# Editing a minibinder against DinB

Target, the damage-inducible protein DinB from an Ignavibacteriota bacterium, or possibly one domain of it: MKKYFLDLFEYNNWANDKIIFKLKNVNHNFDGLDPHKIFSHIIAAQDTWLERVKGTKSYNIFLWDEYSIQELEVLSINSHKGWNKFITRMIDKKFEKLCVYKNSKGEENSRSYQDIFQHVINHSTYHRGQINQILRMNNIEPVIIDFIYYC

Starting design, a 64-residue minibinder: SIEADIERYKAQIASYERRIQAKEEAGTEDETINGDPDNFTLIRKLVTTQSKLRKAREALAASQ

Modelled complex:
């Protein structure tokens, strides 16, 4: 389980880096939903889940305001580093154990650590797809981020 | 005021930078010490405050 998820989070970081590179090179005023805000949401969710699995204080203030791409790059690096350290330090028997956390409404929930890890990967993949849809709708070349091109 | 906010954000950034550097030098980046959060948290706070400073400077420039 450890190697499997470390490899998936390396994929996740590779895909996020491709998005960052694309957004650095796009000079476009987006009508409606801005890809920068969606990417900010990806990182905010990664960090929220990392705080939950660490058992630390959850940040309830996520600015959906546009970060600069330079700011998002630093946040993305920090997020991946935190996740890599957390998973690296886990013992194998813990992956199937329940993590107890409070959701955004303050309600107590539980999910296995491995299901949380998979959720973070799936959630980020979903939203990167949204970014590509917005790019295509604005006649901008989408980013090639399918997992099969990584592995 | 915008100028007062700018000075407050600058002071906060300097504080975060010192605390991050101190933990790096001590090898305690991943530790909460006496209520001072780990560097994962400090770096997120630093970047958020840098974003606030950038926006405040833009607002000041637009008001002149």

The site on the target combined helical residues, including Asp47, Leu50, Glu71, Val74, Leu75 and Asn78, with loop residues Tyr59, Asp65, Glu66 and Tyr67. The binder met it mainly through its second helix, while binder loop residues Asp30 and Asp38 reached nearby positive charges.

All structures and changes in binding described here were computed, not measured. Each variant was made from the best design so far, called the reference, and compared with it.

## Variant 1

Changing binder Arg44 to Gly and Gln50 to Tyr brought a large predicted loss, with no reliable binding pose. Arg44 had formed a salt bridge with target Asp47 and rested against target Tyr59, whereas Gln50 only grazed target Glu71. Glycine removes a side chain and tends to weaken helices, but either edit could have been responsible.

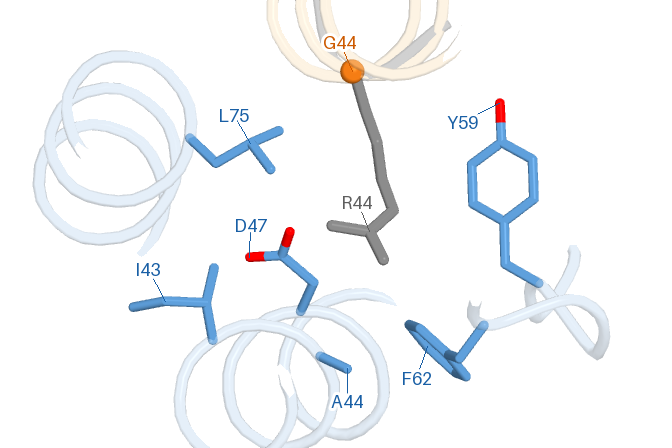
Arg44 to Gly, overlaid on the reference pose near target Asp47 and Tyr59, with the old side chain gray, the new residue orange and target residues blue. Dashes in these pictures mark polar contacts in a single prediction; the discussion ignores those that don't recur across predictions.

## Variant 2

With binder Ile43 to Thr and Val47 to Leu, computed binding went down. Thr43 kept isoleucine's contact with target Asn78. Val47 had nestled against target Glu71, Val74 and Leu75; leucine retained only the last two, and binder Arg44 picked up target Leu75. The longer side chain may have fitted less well, though the edits were not separated here.

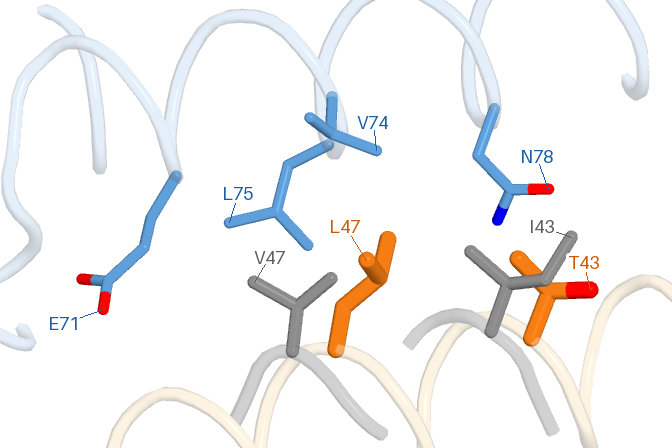
Val47 to Leu and Ile43 to Thr, with target Glu71, Val74, Leu75 and Asn78.

## Variant 3

Binder Arg44 to Asp and Lys45 to Arg were together predicted to be strongly deleterious. No dependable pose emerged. Both original residues had touched target Tyr59. The edit at 45 conserved charge, while the one at 44 replaced target Asp47's salt-bridge partner with another acid, making repulsion a plausible cause.

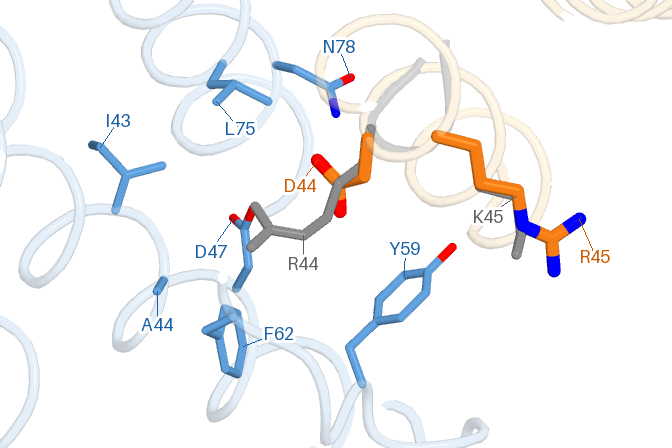
Arg44 to Asp and Lys45 to Arg, overlaid on the reference pose near target Asp47 and Tyr59.

## Variant 4

The predicted effect of binder Asp30 to Glu and Arg54 to Val was strongly negative, and the binder's placement became uncertain. Asp30 had paired with target Lys85 and Arg89, and Arg54 with target Glu71. Glutamate keeps the charge but changes its reach, while valine cannot form a salt bridge. Either could have mattered.

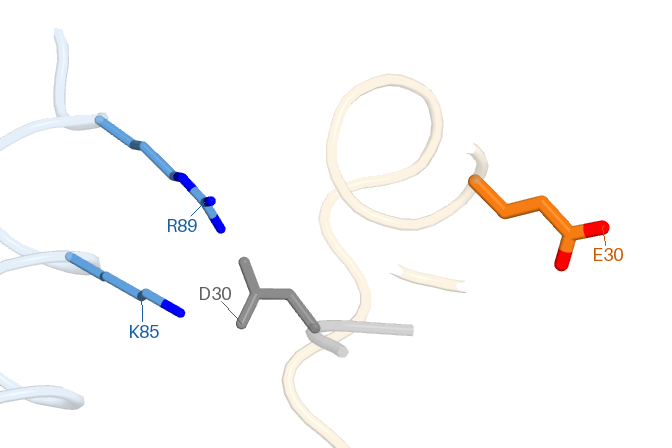
Asp30 to Glu, overlaid on the reference pose beside target Lys85 and Arg89.

## Variant 5

Binder Ser51 to Asp sent computed binding sharply down, leaving no trustworthy pose. Serine had sat against target Tyr67, near the acidic Glu66 and Glu71. An added negative charge probably suited these neighbors poorly.

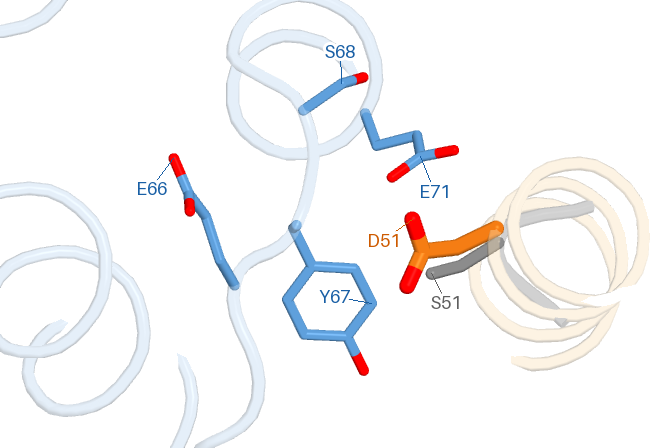
Ser51 to Asp, overlaid on the reference pose among target Glu66, Tyr67 and Glu71.

## Variant 6

Combining binder Phe40 to Tyr with Val47 to Asn was predicted to be very harmful. The complex could not be modelled with confidence. Phe40 had lain against target Asp47, Leu50 and Asn78, and Val47 against the hydrophobic pair of target Val74 and Leu75. Both edits added polar groups, which may have been costly to bury.

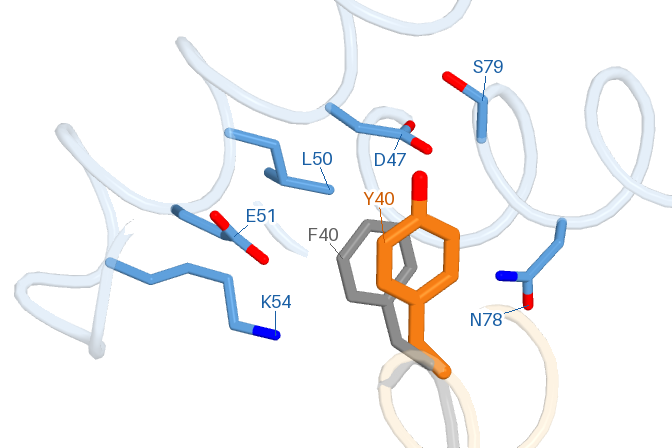
Phe40 to Tyr, overlaid on the reference pose near target Asp47, Leu50 and Asn78.

## Variant 7

Binder Phe40 to Asn and Arg44 to Tyr were predicted to be neutral as a pair, so the reference stayed. Asn40 gave up the ring's packing, kept its backbone hydrogen bond to target Asn78 and added a bond to that residue's backbone. Tyr44 traded target Asp47 and Tyr59 for target Leu75.

Elsewhere, binder Ser51 gained hydrogen bonds to target Glu71 and the Glu66 backbone, while binder Lys55 lost its salt bridge to target Asp65. The new contacts apparently offset those lost.

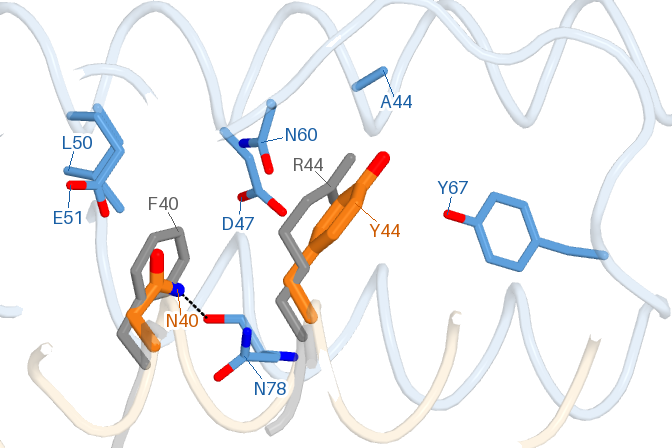
Arg44 to Tyr and Phe40 to Asn, with target Asp47, Leu50 and Asn78.

## Variant 8

Computed binding fell steeply with binder Val47 to Leu and Lys55 to Leu, and no convincing pose remained. The first edit enlarged the side chain facing target Val74 and Leu75; the second removed the charge paired with target Asp65. Their shares of the loss could not be separated.

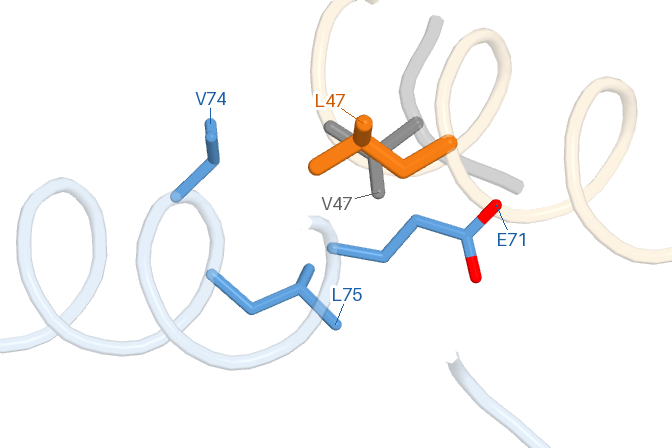
Val47 to Leu, with target Glu71, Val74 and Leu75.

## Variant 9

On its own, binder Lys55 to Glu gave a large predicted loss and no reliable pose. The salt-bridge partner of target Asp65 became an acid, with target Glu66 also nearby. Since variant 7 had shed that bridge without a net cost, repulsion seemed a likelier explanation than the missing bridge alone.

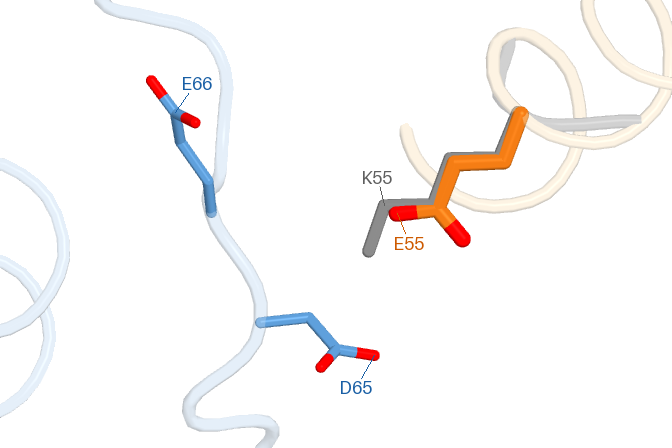
Lys55 to Glu, overlaid on the reference pose beside target Asp65 and Glu66.

## Variant 10

Binder Ser51 to Arg was predicted to be harmful. Arginine kept the contact with target Tyr67, reached target Asp65 and hydrogen-bonded to the target Glu66 backbone. Binder Lys55 switched its salt bridge from target Asp65 to Glu66. These added contacts did not explain the loss, though the position may simply have favored something smaller.

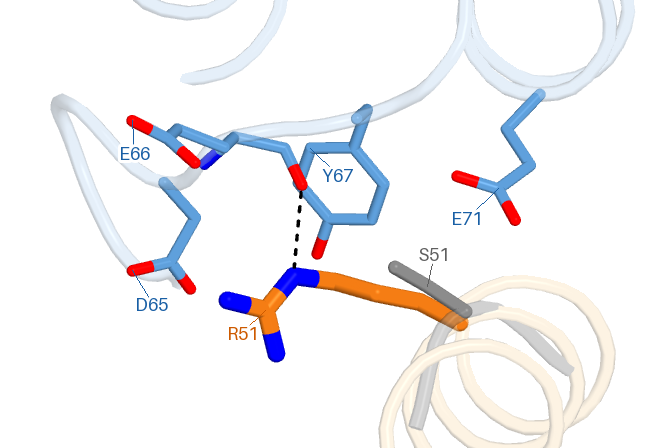
Ser51 to Arg, with target Asp65, Glu66 and Tyr67.

## Variant 11

Binder Val47 to Leu, this time alone, had a strongly negative predicted effect. The pose was no longer credible. Leucine is also hydrophobic, so shape was the likely problem: compact valine apparently fitted target Glu71, Val74 and Leu75 better. This edit could account for variant 8, although why the loss was milder in variant 2 remained unclear.

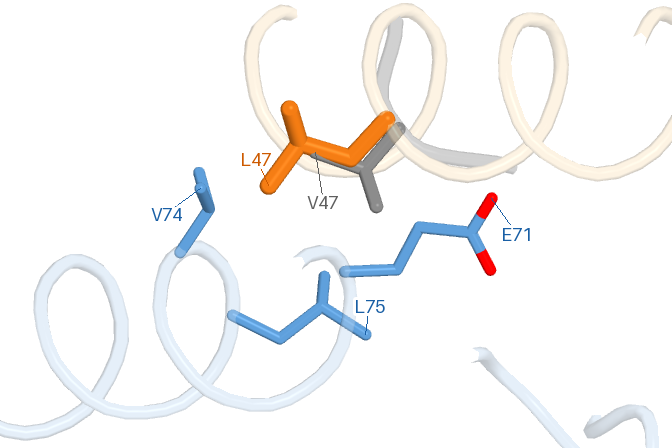
Val47 to Leu, overlaid on the reference pose against target Glu71, Val74 and Leu75.

## Variant 12

With binder Thr48 to Ser and Gln50 to Ala, computed binding went up, and this variant became the reference. Thr48 had only brushed target Tyr67, whereas Ser48 hydrogen-bonded to target Asp65. Ala50, like glutamine, hardly met target Glu71.

Binder Val47 also gained contact with target Tyr67, and binder Ser51 bonded to the target Glu66 backbone, while binder Lys55 lost its bridge to target Asp65. Smaller side chains may have let the helix settle better, but neither edit could be credited alone.

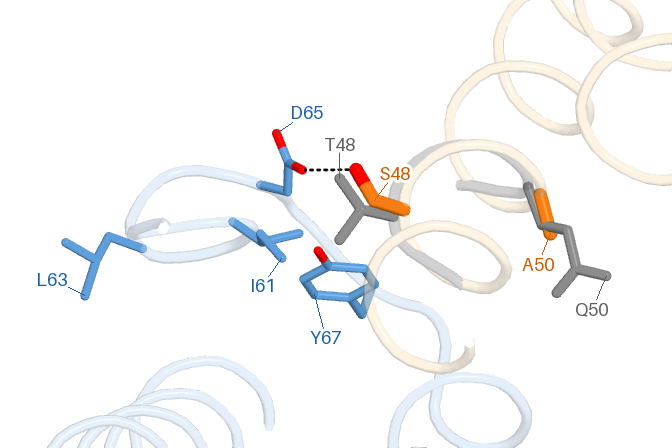
Thr48 to Ser and Gln50 to Ala, with target Ile61, Leu63, Asp65 and Tyr67.

## Variant 13

Binder Lys45 to His and Ser51 to Ala were predicted to be beneficial, and both were carried forward. In the reference, Lys45 had only skimmed target Tyr59 and Ile61; histidine packed against both. Ala51 stayed against target Tyr67 but gave up serine's bond to the target Glu66 backbone, and binder Ser48 lost its bond to target Asp65. Better packing, or alanine's preference for helices, may have outweighed the lost hydrogen bonds.

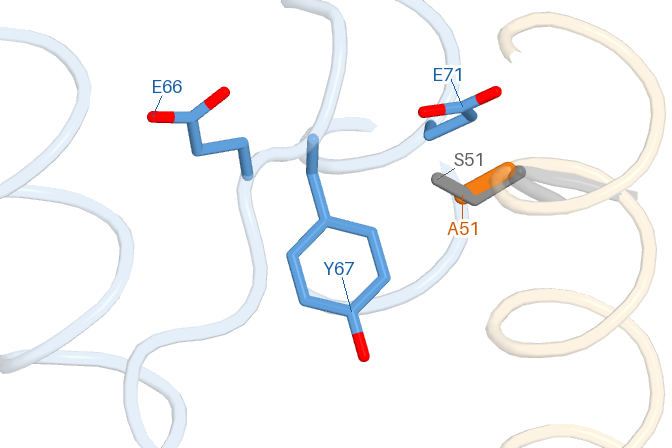
Ser51 to Ala, with target Glu66, Tyr67 and Glu71.

## Variant 14

Changing binder His45 to Met and Arg54 to Gln produced a predicted loss. Methionine preserved the packing with target Tyr59 and Ile61, and binder Ser48 gained a bond to the target Ile61 backbone. Arg54 had held a salt bridge to target Glu71 and a hydrogen bond to the target Glu66 backbone. The shorter, uncharged glutamine made no lasting contact, so it was the likelier cause.

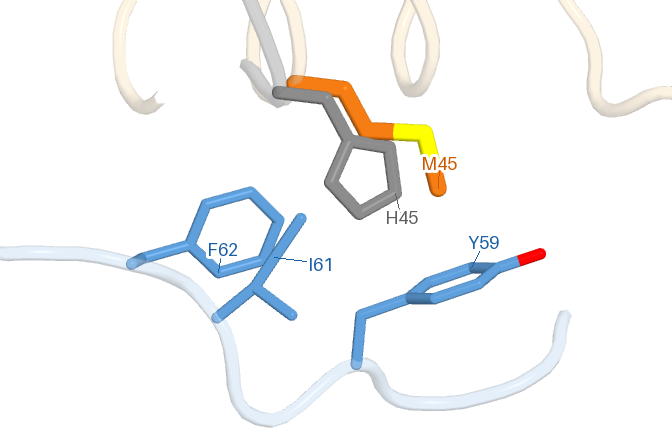
His45 to Met, with target Tyr59, Ile61 and Phe62.

## Variant 15

Binder Ala50 to Thr with Arg54 to Phe was predicted to be highly deleterious, yielding no dependable pose. Ala50 had contributed little contact, while phenylalanine could not reproduce arginine's bonds to target Glu66 and Glu71. All three replacements of Arg54 had now accompanied predicted losses, though always alongside another edit.

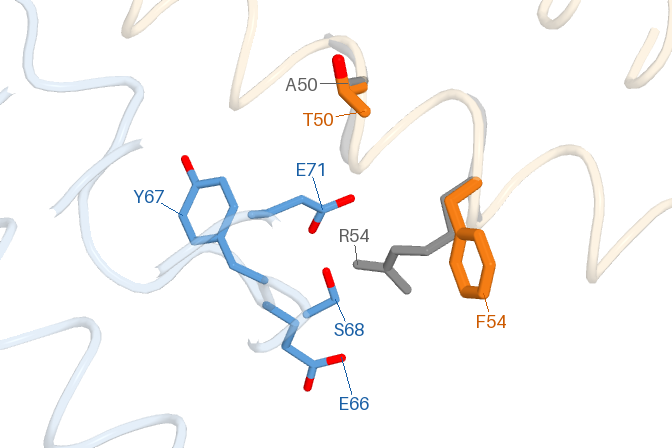
Arg54 to Phe and Ala50 to Thr, overlaid on the reference pose near target Glu66 and Glu71.

## Variant 16

Binder His45 to Met alone was predicted to be helpful, giving a new reference. Methionine stayed against target Tyr59 but lost histidine's contact with target Ile61, and binder Phe40 lost its packing against target Asn78. The contacts did not explain the gain; a flexible, nonpolar side chain may have suited the tyrosine ring. The result also pinned the loss in variant 14 on Arg54 to Gln.

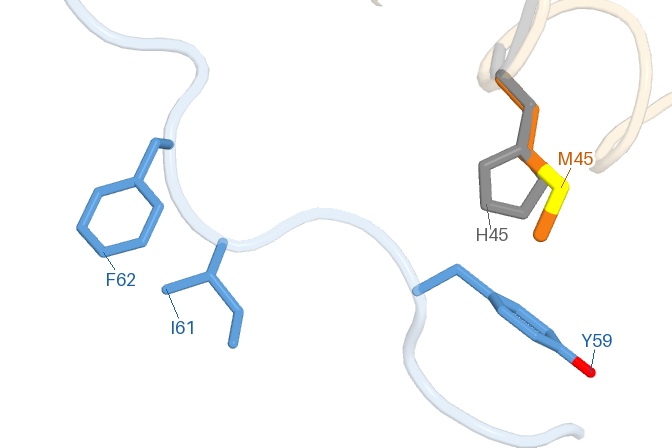
His45 to Met, beside target Tyr59, Ile61 and Phe62.

## Variant 17

Binder Ala50 to Phe left computed binding about the same and was not adopted. The ring rested against target Glu71, which alanine had scarcely reached. An acidic side chain probably offered the hydrophobic ring little reward.

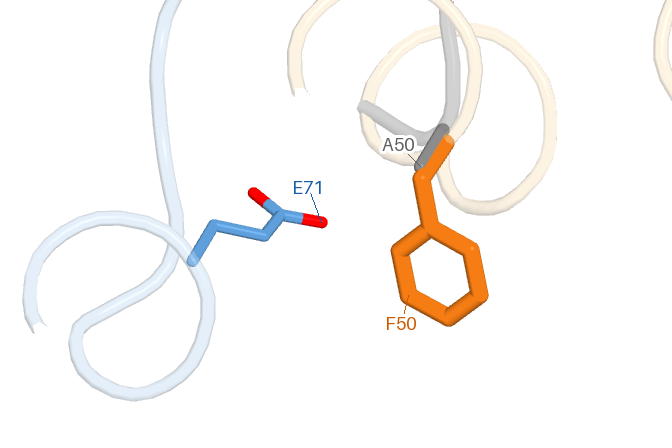
Ala50 to Phe, beside target Glu71.

## What this target wants

The best design overall was variant 16: SIEADIERYKAQIASYERRIQAKEEAGTEDETINGDPDNFTLIRMLVSTAAKLRKAREALAASQ

It carried Met45, Ser48, Ala50 and Ala51, had a confidently modelled interface and was predicted to bind far better than the start.

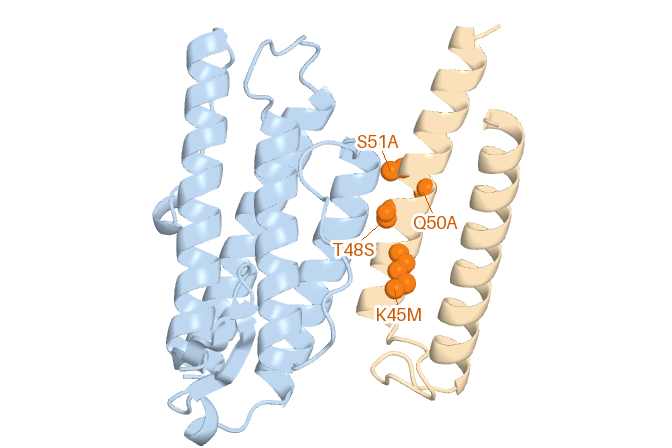
The final complex, with the target pale blue, the binder pale orange and side chains that differ from the start as orange spheres.

The predictions favored a compact hydrophobic residue at binder position 47, where valine met target Tyr67, Glu71, Val74 and Leu75. They also favored a long, positive arginine at binder 54, reaching target Glu71 and the Glu66 backbone. Methionine suited binder 45, against target Tyr59, and a small, uncharged residue suited binder 51, against target Tyr67. Small residues at binder 48 and 50 helped as a pair, although 50 also tolerated phenylalanine.

Binder Phe40 lay against target Asp47 and Leu50, and binder Arg44 bridged to target Asp47 and Glu51, but the two could be replaced together by Asn and Tyr. Binder Asp30 paired with target Lys85 and Arg89, and binder Asp38 with target Lys54; neither was tested alone.

Above all, the predictions argued against acids at binder 51 and 55, and probably 44, all facing acidic parts of the target. They also disfavored leucine at 47, arginine at 51 and giving up the arginine at 54.